The target, a response regulator receiver domain from Bacillales: MEKIKVMLVDDNRELLDLMEEYFEDQSDLEVVGKAYNGNECIDFLNETIPDVLVLDIIMPHMDGLAVLSKIKENSKTKSVQVIMLTAFGQEDVTKKAVDLGASYFILKVSVK

The starting binder, a nanobody: QVQLQESGGGLVQPGGSLRLSCAASGFTSSNYAVGWFRQAPGKEREFVAASRWSGGSTNYADSVKGRFTISTDNAKNTVYLQMNSLNSGDTAVYYCAAGAYVPSEDEGFILFQYWGQGTQVTVSS

Co-folded model of the target and the binder:
């Protein structure tokens, strides 16, 4: 059985490294790429189509909603399942992500 | 596969107490955190409390600090939420949640990806 190909997108490099470790502990998942902003994400998708994209809603320059919109408008990428990383206070953005076709949400909660 | 099931919800009078339980299984790493969320009708789901699965560090929403206590019993694979001094604003469906704890120099993160079905808590006047 082929592994589910996962791409991770977030501007926090340390978080992505830890997420990669977490996901690769799962025997049925493979992290095929990491991107640290929206432009890198789109560039990667021009070369490789993952099964699942884990995408931070808030990123500098091109935010997660803009990335999601571009993905769902492109016939090559619109079938990619997009999981959004969200935070508290982002209810309006979360509703827009649902309308744009996000498949699932992971709540990212900051702790000190 | 992580699985979460809440229990212990019910009807309670203002000023009363209630303890919620969440049976938790399938953790593949010691780096998990667990938490409780709630959702009142017509409102967004909100954070209530979180704890490292291994114990120790806890976090609470301001609205519940001093009234609610999260705890874990790893021998029983159970997460608890003790709720005291309940008021009508606490009426909601309460969800148990779990996910990876990701430490960082400036701040840590919990990525809540696993959710229970919810248990109703109603504080009647």
């Amino acid at each position: 059985m082929e592994k589910i190909k996962v791409m991770l997108v977030d501007d926090n490099r340390e978080l992505l490294d830890l997420m990669e470790e977490y996901f690769e502990d799962q025997s049925d998942l493979e992290v095929v790429g990491k991107a640290y902003n929206g432009n890198e994400c789109i560039d990667f998708l021009n070369e490789t189509i993952p099964d699942v994209l884990v995408l931070d809603i808030i990123m500098p320059h091109m935010d997660g909603l803009a990335v999601l919109s571009k993905i769902k408008e492109n016939s090559k990428t619109k079938s990619v399942q997009v999981i959004m990383l969200t935070a508290f206070g982002q209810e309006d953005v979360t509703k827009k992500a649902v309308d744009l076709g996000a498949s699932y949400f992971i709540l990212k909660v900051s702790v000190k | 596969q992580v699985q979460l099931q809440e229990s212990g919800g019910g009807l309670v009078q203002p000023g009363g107490s209630l303890r919620l339980s969440c049976a938790a299984s399938g953790f593949t790493s010691s780096n998990y955190a667990v938490g409780w969320f709630r959702q009142a009708p017509g409102k967004e789901r909100e954070f209530v409390a979180a704890s490292r699965w291994s114990g120790g560090s806890t976090n609470y929403a301001d609205s519940v600090k001093g009234r609610f206590t999260i705890s874990t019993d790893n021998a029983k694979n159970t997460v608890y939420l003790q709720m005291n001094s309940l008021n009508s604003g606490d009426t909601a469906v309460y969800y148990c949640a779990a996910g990876a704890y990701v430490p960082s120099e400036d701040e840590g993160f919990i990525l809540f990806q696993y959710w229970g079905q919810g248990t109703q808590v109603t504080v009647s006047s």

The site combined a helical face of the target, bearing L15, L18, M19 and Y22, with a strand running from I106 to V111. The nanobody's CDR3 lay against both, and its residues G108, I110 and F112 paired backbone to backbone with the target's V111, V109 and L107. To one side, framework residues F37 and F47 met the target's F88. Positions are numbered sequentially along each chain, without an antibody numbering scheme.

Every structure and effect described here was computed, and none was confirmed by experiment. Each design was built on, and compared with, the best sequence so far, called the parent sequence.

The first design carried F112L in CDR3, where the phenylalanine rested on the target's V109 and its backbone hydrogen-bonded to L107. The mutation was predicted to weaken binding. No reliable bound structure emerged, so the contacts could not show why, though leucine may have offered too little flat surface to replace the ring.

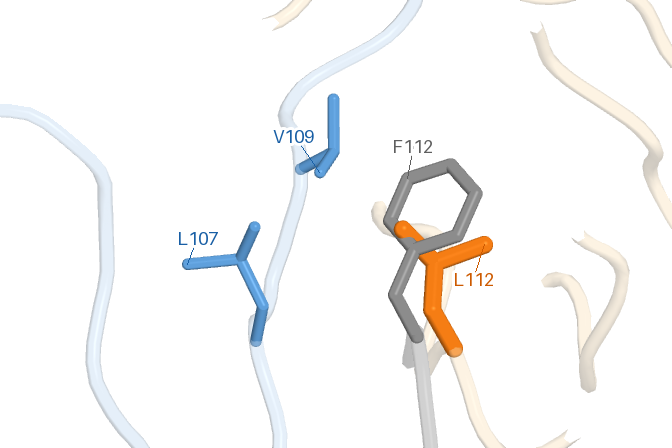
F112L beside target residues L107 and V109, with the old side chain in gray, the new one in orange and the target's residues in blue. Only one of the repeated predictions is pictured each time, with dashes for its possible hydrogen bonds; some don't hold up in repeat predictions, and the text doesn't count them.

F112E put a carboxylate in place of the same ring, next to the target's L107 and V109. This binder was computed to bind more weakly than the parent sequence, and its placement was also uncertain. A charge is costly to bury among hydrocarbon side chains, which may have compounded the loss of the ring.

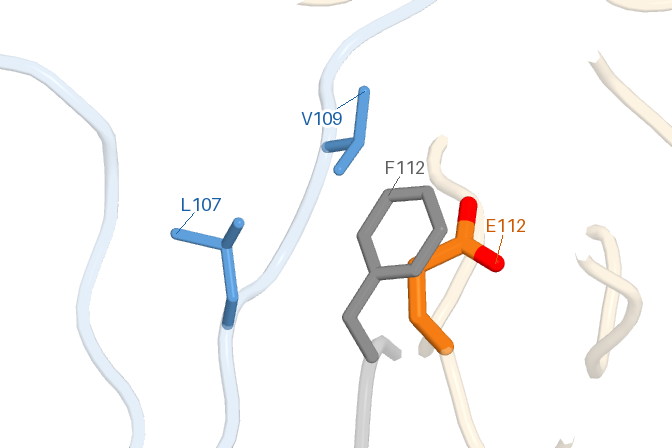
F112E with target residues L107 and V109.

In CDR1, Y32 lay against the target's Y22 and formed a hydrogen bond with it. Grafting Y32W onto the parent sequence left its predicted grip about the same. The tryptophan made no lasting contact with the target, which suggested that the tyrosine's interactions had contributed little.

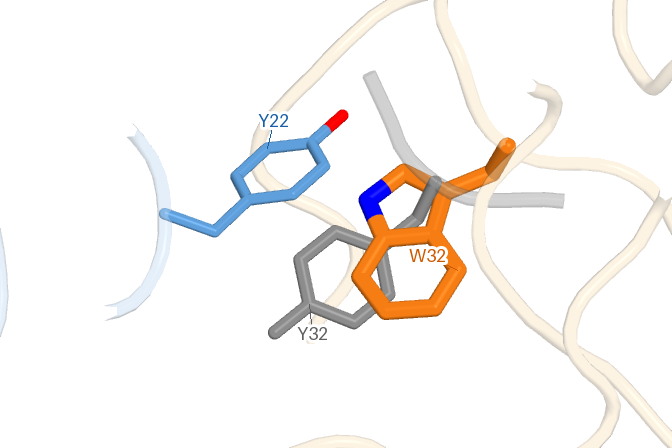
Y32W with target residue Y22.

Y32L removed both the ring and the hydroxyl that had engaged the target's Y22. It was predicted to leave binding roughly as it was. The model could not place this binder with confidence, so the result gave only tentative support to the idea that position 32 was dispensable.

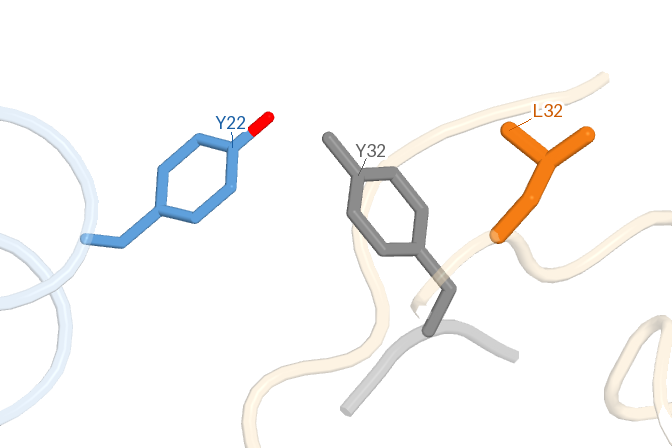
Y32L with target residue Y22.

The next design, Q113I, replaced a polar CDR3 residue that touched the target's I106. Its modelled binding was weaker than that of the parent sequence. Pairing one isoleucine with another might seem favorable, but no dependable structure was obtained, and the cause of the loss remained unclear.

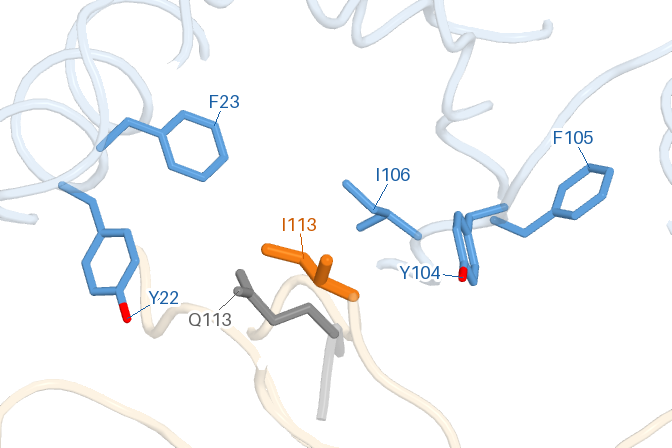
Q113I with target residues Y22, F23, Y104, F105 and I106.

Y101F+I110T altered two CDR3 residues that both touched the target's V111, with I110 also bonded through its backbone to V109. Adding the pair loosened the predicted grip and left the binding mode unresolved. One mutation removed a hydroxyl and the other introduced one at a nonpolar contact, and their effects could not be separated.

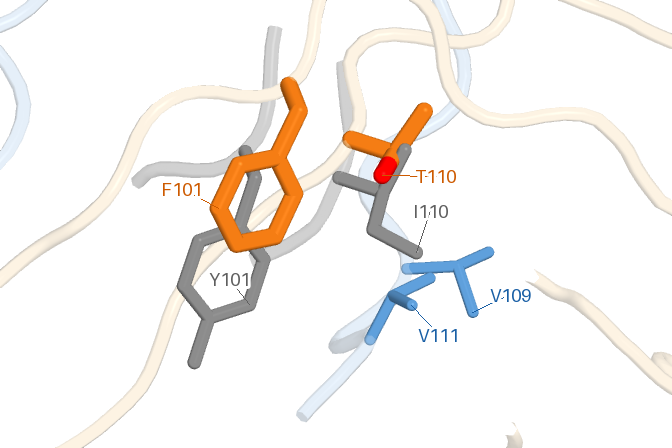
Y101F+I110T with target residues V109 and V111.

G108F added a large side chain to a CDR3 glycine whose backbone was hydrogen-bonded to that of the target's V111. The mutation was predicted to weaken binding. The ring may have been hard to accommodate at the end of the paired strands, but without a trustworthy structure this remained conjecture.

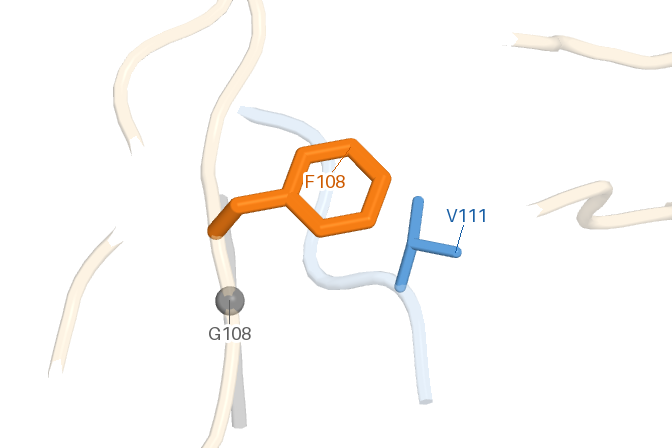
G108F with target residue V111.

T28D+V102P changed a CDR1 threonine that only grazed the target's Q26 and a CDR3 valine that sat on L15 and L18. This binder was computed to bind more weakly than the parent sequence, with no well-defined position on the target. Proline could have distorted the loop at a hydrophobic contact, although the new aspartate could not be ruled out. The starting sequence remained the parent.

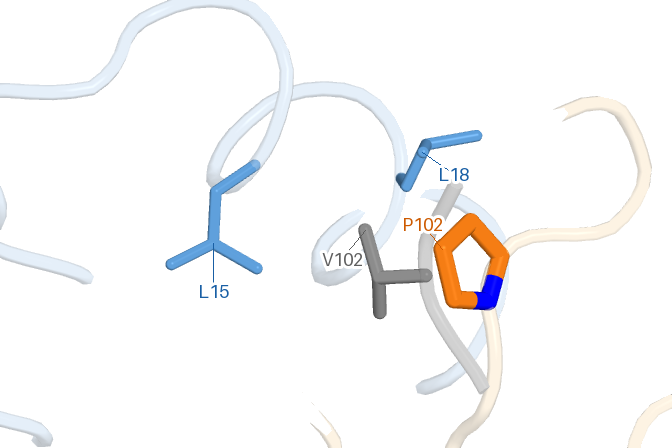
T28D+V102P laid onto the earlier design's pose, showing V102P with target residues L15 and L18.

S104T+D106P changed two CDR3 residues, neither of which had held a consistent contact with the target. Grafting them onto the parent sequence greatly improved its predicted grip, and both were carried forward. T104 now lay against the target's E14 and L15. P106 stayed clear of the target, but its neighbor E107 gained contacts with the target's V111 and K112. Threonine's extra methyl group may have added packing while proline restrained the loop, but neither mutation could be credited alone.

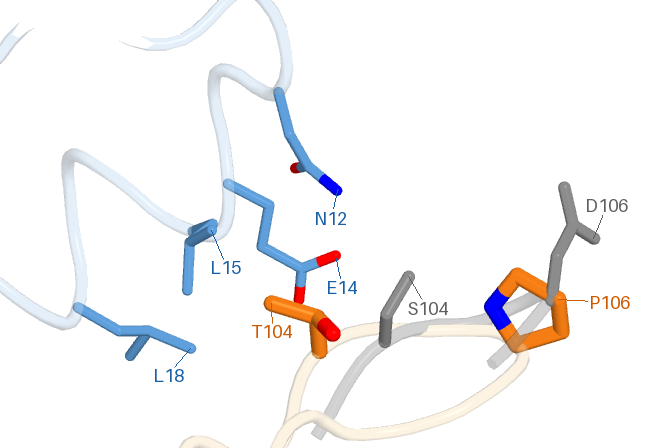
S104T+D106P with target residues N12, E14, L15 and L18.

On this new parent sequence, F112M revisited the residue that bonded to the backbone of the target's L107 and covered V109. It was predicted to weaken binding. Methionine kept the backbone hydrogen bond but lost the side-chain contact with V109. The binder's E107 also withdrew from the target's V111, and its Q113 from I106. Together with the leucine and glutamate results, this suggested that the position needed the ring's shape as well as its hydrophobicity.

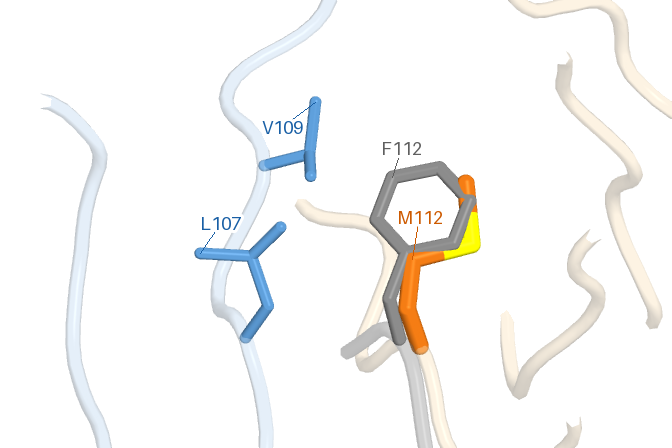
F112M with target residues L107 and V109.

V102F enlarged the CDR3 side chain that rested on the target's L15 and L18. This binder was computed to bind far more strongly, and it became the parent sequence. The phenylalanine kept both leucine contacts and reached on to M19 and Y22. The binder's Q113 gained a hydrogen bond to Y22 while losing a backbone bond to the target's Y104, and E107 shifted from the target's V111 to S110. The likeliest source of the gain was that the ring filled a hydrophobic patch that valine had only partly covered.

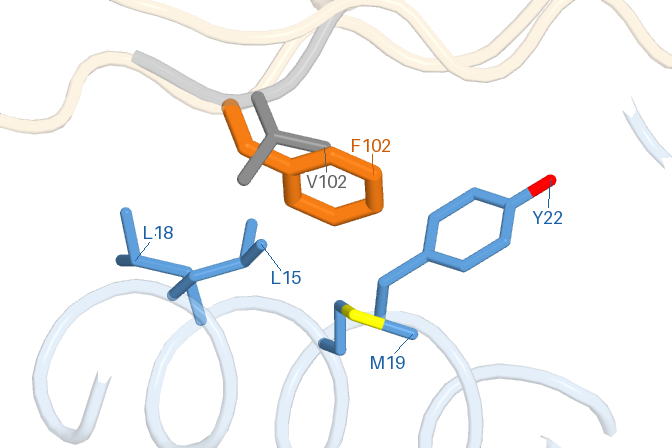
V102F with target residues L15, L18, M19 and Y22.

The binder's F109 lay against the target's L15, K108 and S110. Introducing F109Y left the predicted grip essentially unchanged, and the mutation was not retained. Tyrosine touched the same residues, so the ring appeared to do the work, with the hydroxyl tolerated but finding no useful partner.

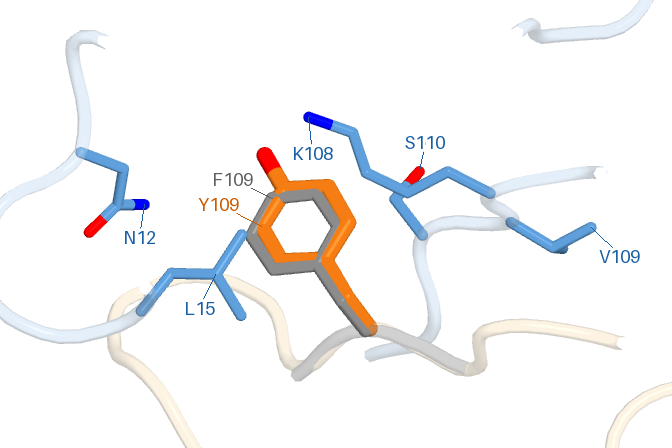
F109Y with target residues N12, L15, K108, V109 and S110.

G108I returned to the glycine paired with the backbone of the target's V111. It was predicted to leave binding about as it was. Isoleucine preserved the hydrogen bond and added side-chain contact with V111, while framework F37 reached the target's V109. However, the binder's Y101 and I110 both lost touch with V111, and Y32 lost its hydrogen bond to Y22. Contacts seemed to have been traded with no net benefit. Glycine was thus not indispensable here, although phenylalanine had fared worse on an earlier parent sequence.

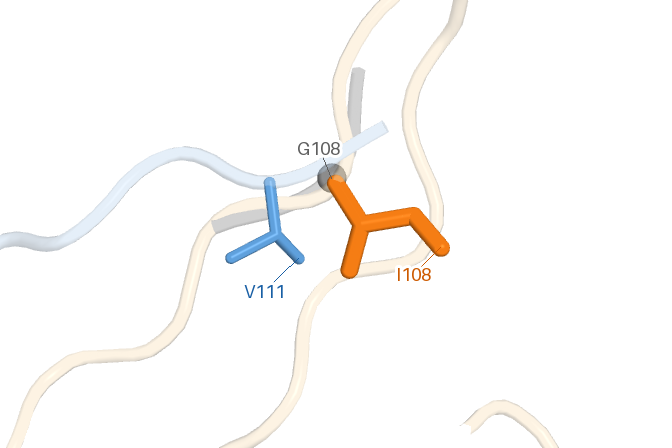
G108I with target residue V111.

I110V trimmed a methylene from the residue that bonded to the backbone of the target's V109 and touched V111. This binder was computed to bind about as strongly as the parent sequence, which was kept. Valine preserved both interactions, as might be expected of another beta-branched residue suited to a strand. Elsewhere, the binder's F37 met the target's V109 and E44 bonded to the backbone of G89, while Q113 lost its bond to Y22.

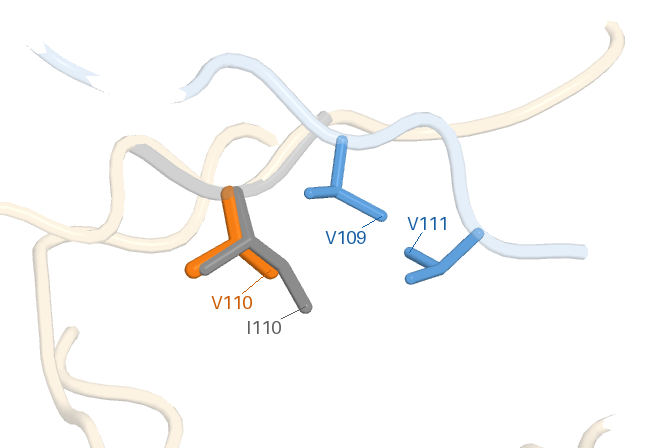
I110V with target residues V109 and V111.

F102E placed an acidic side chain where the ring had covered the target's L15, L18, M19 and Y22. The mutation sharply loosened the predicted grip, and no confident complex was obtained. Glutamate presumably gave up the ring's packing and brought a charge onto a surface poorly equipped to compensate for it.

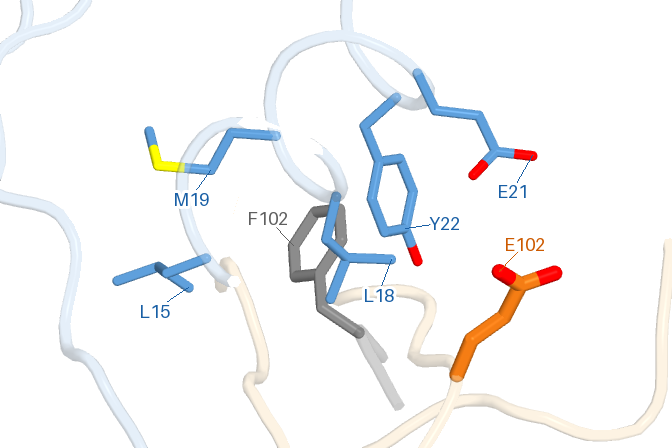
F102E with target residues L15, L18, M19, E21 and Y22.

F102L+T104S reduced both the ring on that patch and the threonine touching the target's E14 and L15. The pair was predicted to weaken binding. L102 still reached L18, M19 and Y22, and S104 hydrogen-bonded to E14 and touched L18, but neither met L15. The binder's F109 gained contact with L18 as P103 lost it, Y101 left the target's V111, and Y32 lost its bond to Y22. Poorer coverage of L15 was a plausible cause, though the share of each mutation was unknown.

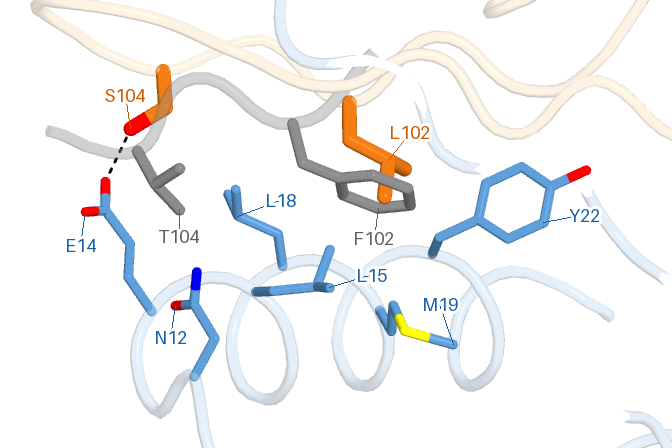
F102L+T104S with target residues N12, E14, L15, L18, M19 and Y22.

F102A cut the side chain spanning the target's L15, L18, M19 and Y22 down to a methyl group. Its modelled binding was far weaker than that of the parent sequence. Of those contacts, alanine kept only L18. The binder's Q113 also lost its bond to Y22, while F37 gained contact with V109. Since alanine brought no charge, the result implied that losing nonpolar bulk was costly in itself, consistent with the gain on going from valine to phenylalanine.

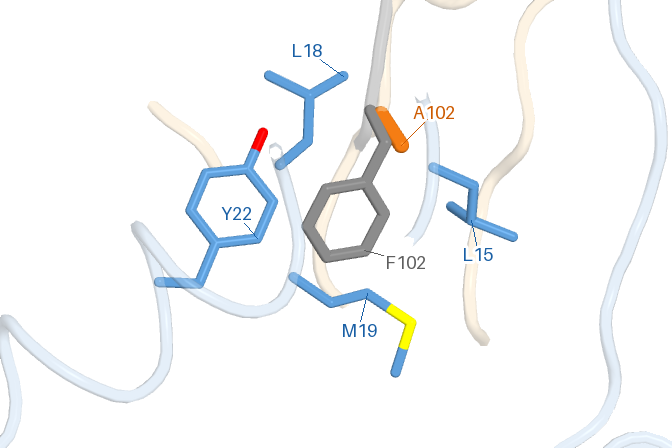
F102A with target residues L15, L18, M19 and Y22.

In CDR3, L111 sat among the target's M19, L85 and K108. Grafting L111Y onto the parent sequence loosened its predicted grip. Tyrosine kept those neighbors and added L15 and I106, while the binder's Q113 lost its bond to Y22. The wider contact did not explain the outcome. The ring may have crowded the recess, or its hydroxyl may have been buried without a partner.

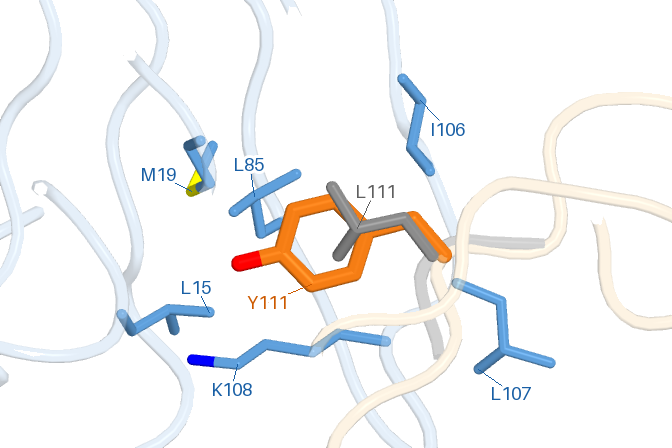
L111Y with target residues L15, M19, L85, I106, L107 and K108.

N59W enlarged a CDR2 residue that touched the target's V111. It was predicted to improve binding and was carried forward. Tryptophan kept that contact, lay against K112 and hydrogen-bonded to the K112 backbone. The binder's F37 gained contact with the target's V109 and E44 bonded to the backbone of G89, whereas E107 and Q113 lost their hydrogen bonds to S110 and Y22. The indole probably suited this spot because it offers both a broad face for the hydrocarbon parts of valine and lysine and an NH donor.

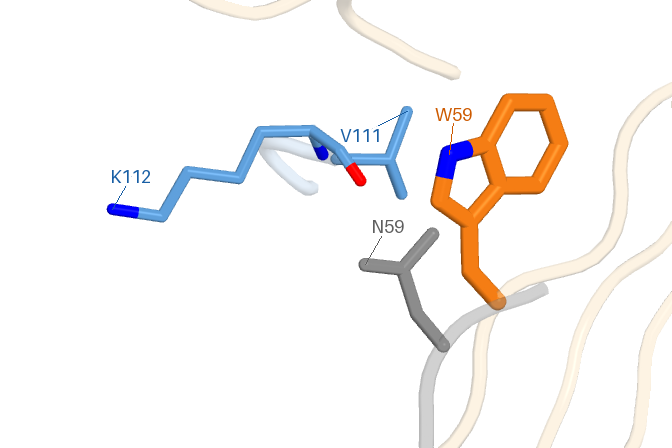
N59W with target residues V111 and K112.

The best design overall carried N59W+V102F+S104T+D106P. It was predicted to bind far more strongly than the starting nanobody, and its interface was modelled with confidence.

Its sequence: QVQLQESGGGLVQPGGSLRLSCAASGFTSSNYAVGWFRQAPGKEREFVAASRWSGGSTWYADSVKGRFTISTDNAKNTVYLQMNSLNSGDTAVYYCAAGAYFPTEPEGFILFQYWGQGTQVTVSS

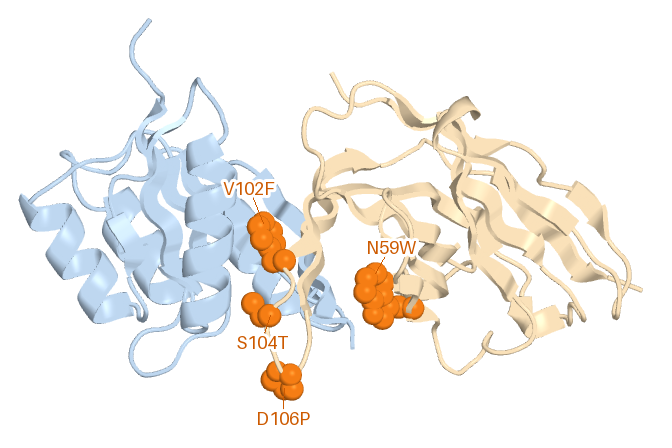
The whole final complex, with the target in pale blue, the binder in pale orange and the side chains that differ from the start as orange spheres.

The predictions favored a binder that paired with the target's strand while covering the hydrophobic helical face beside it. Binder positions 108, 110 and 112 supplied the backbone hydrogen bonds. Phenylalanine was preferred at 112, isoleucine and valine served equally at 110, and isoleucine offered no advantage over glycine at 108. On the helical face, position 102 needed a large hydrophobic side chain, with phenylalanine the best of those tried, to span the target's L15, L18, M19 and Y22. Threonine at 104 and proline at 106 were favored as a pair. Leucine suited position 111, either phenylalanine or tyrosine suited 109, and tryptophan at 59 extended the interface over the target's V111 and K112. Framework residues F37, F47 and W115 completed the packing around the target's F88 and L107, but were never varied.

The predictions argued against a small or acidic residue at binder position 102, against leucine, methionine or glutamate at 112, and against tyrosine at 111. With less structural support, they also disfavored phenylalanine at 108 and isoleucine at 113. Hydrogen bonds to the target's Y22 appeared to matter little, and added bulk was favored only where there seemed to be uncovered nonpolar surface to receive it.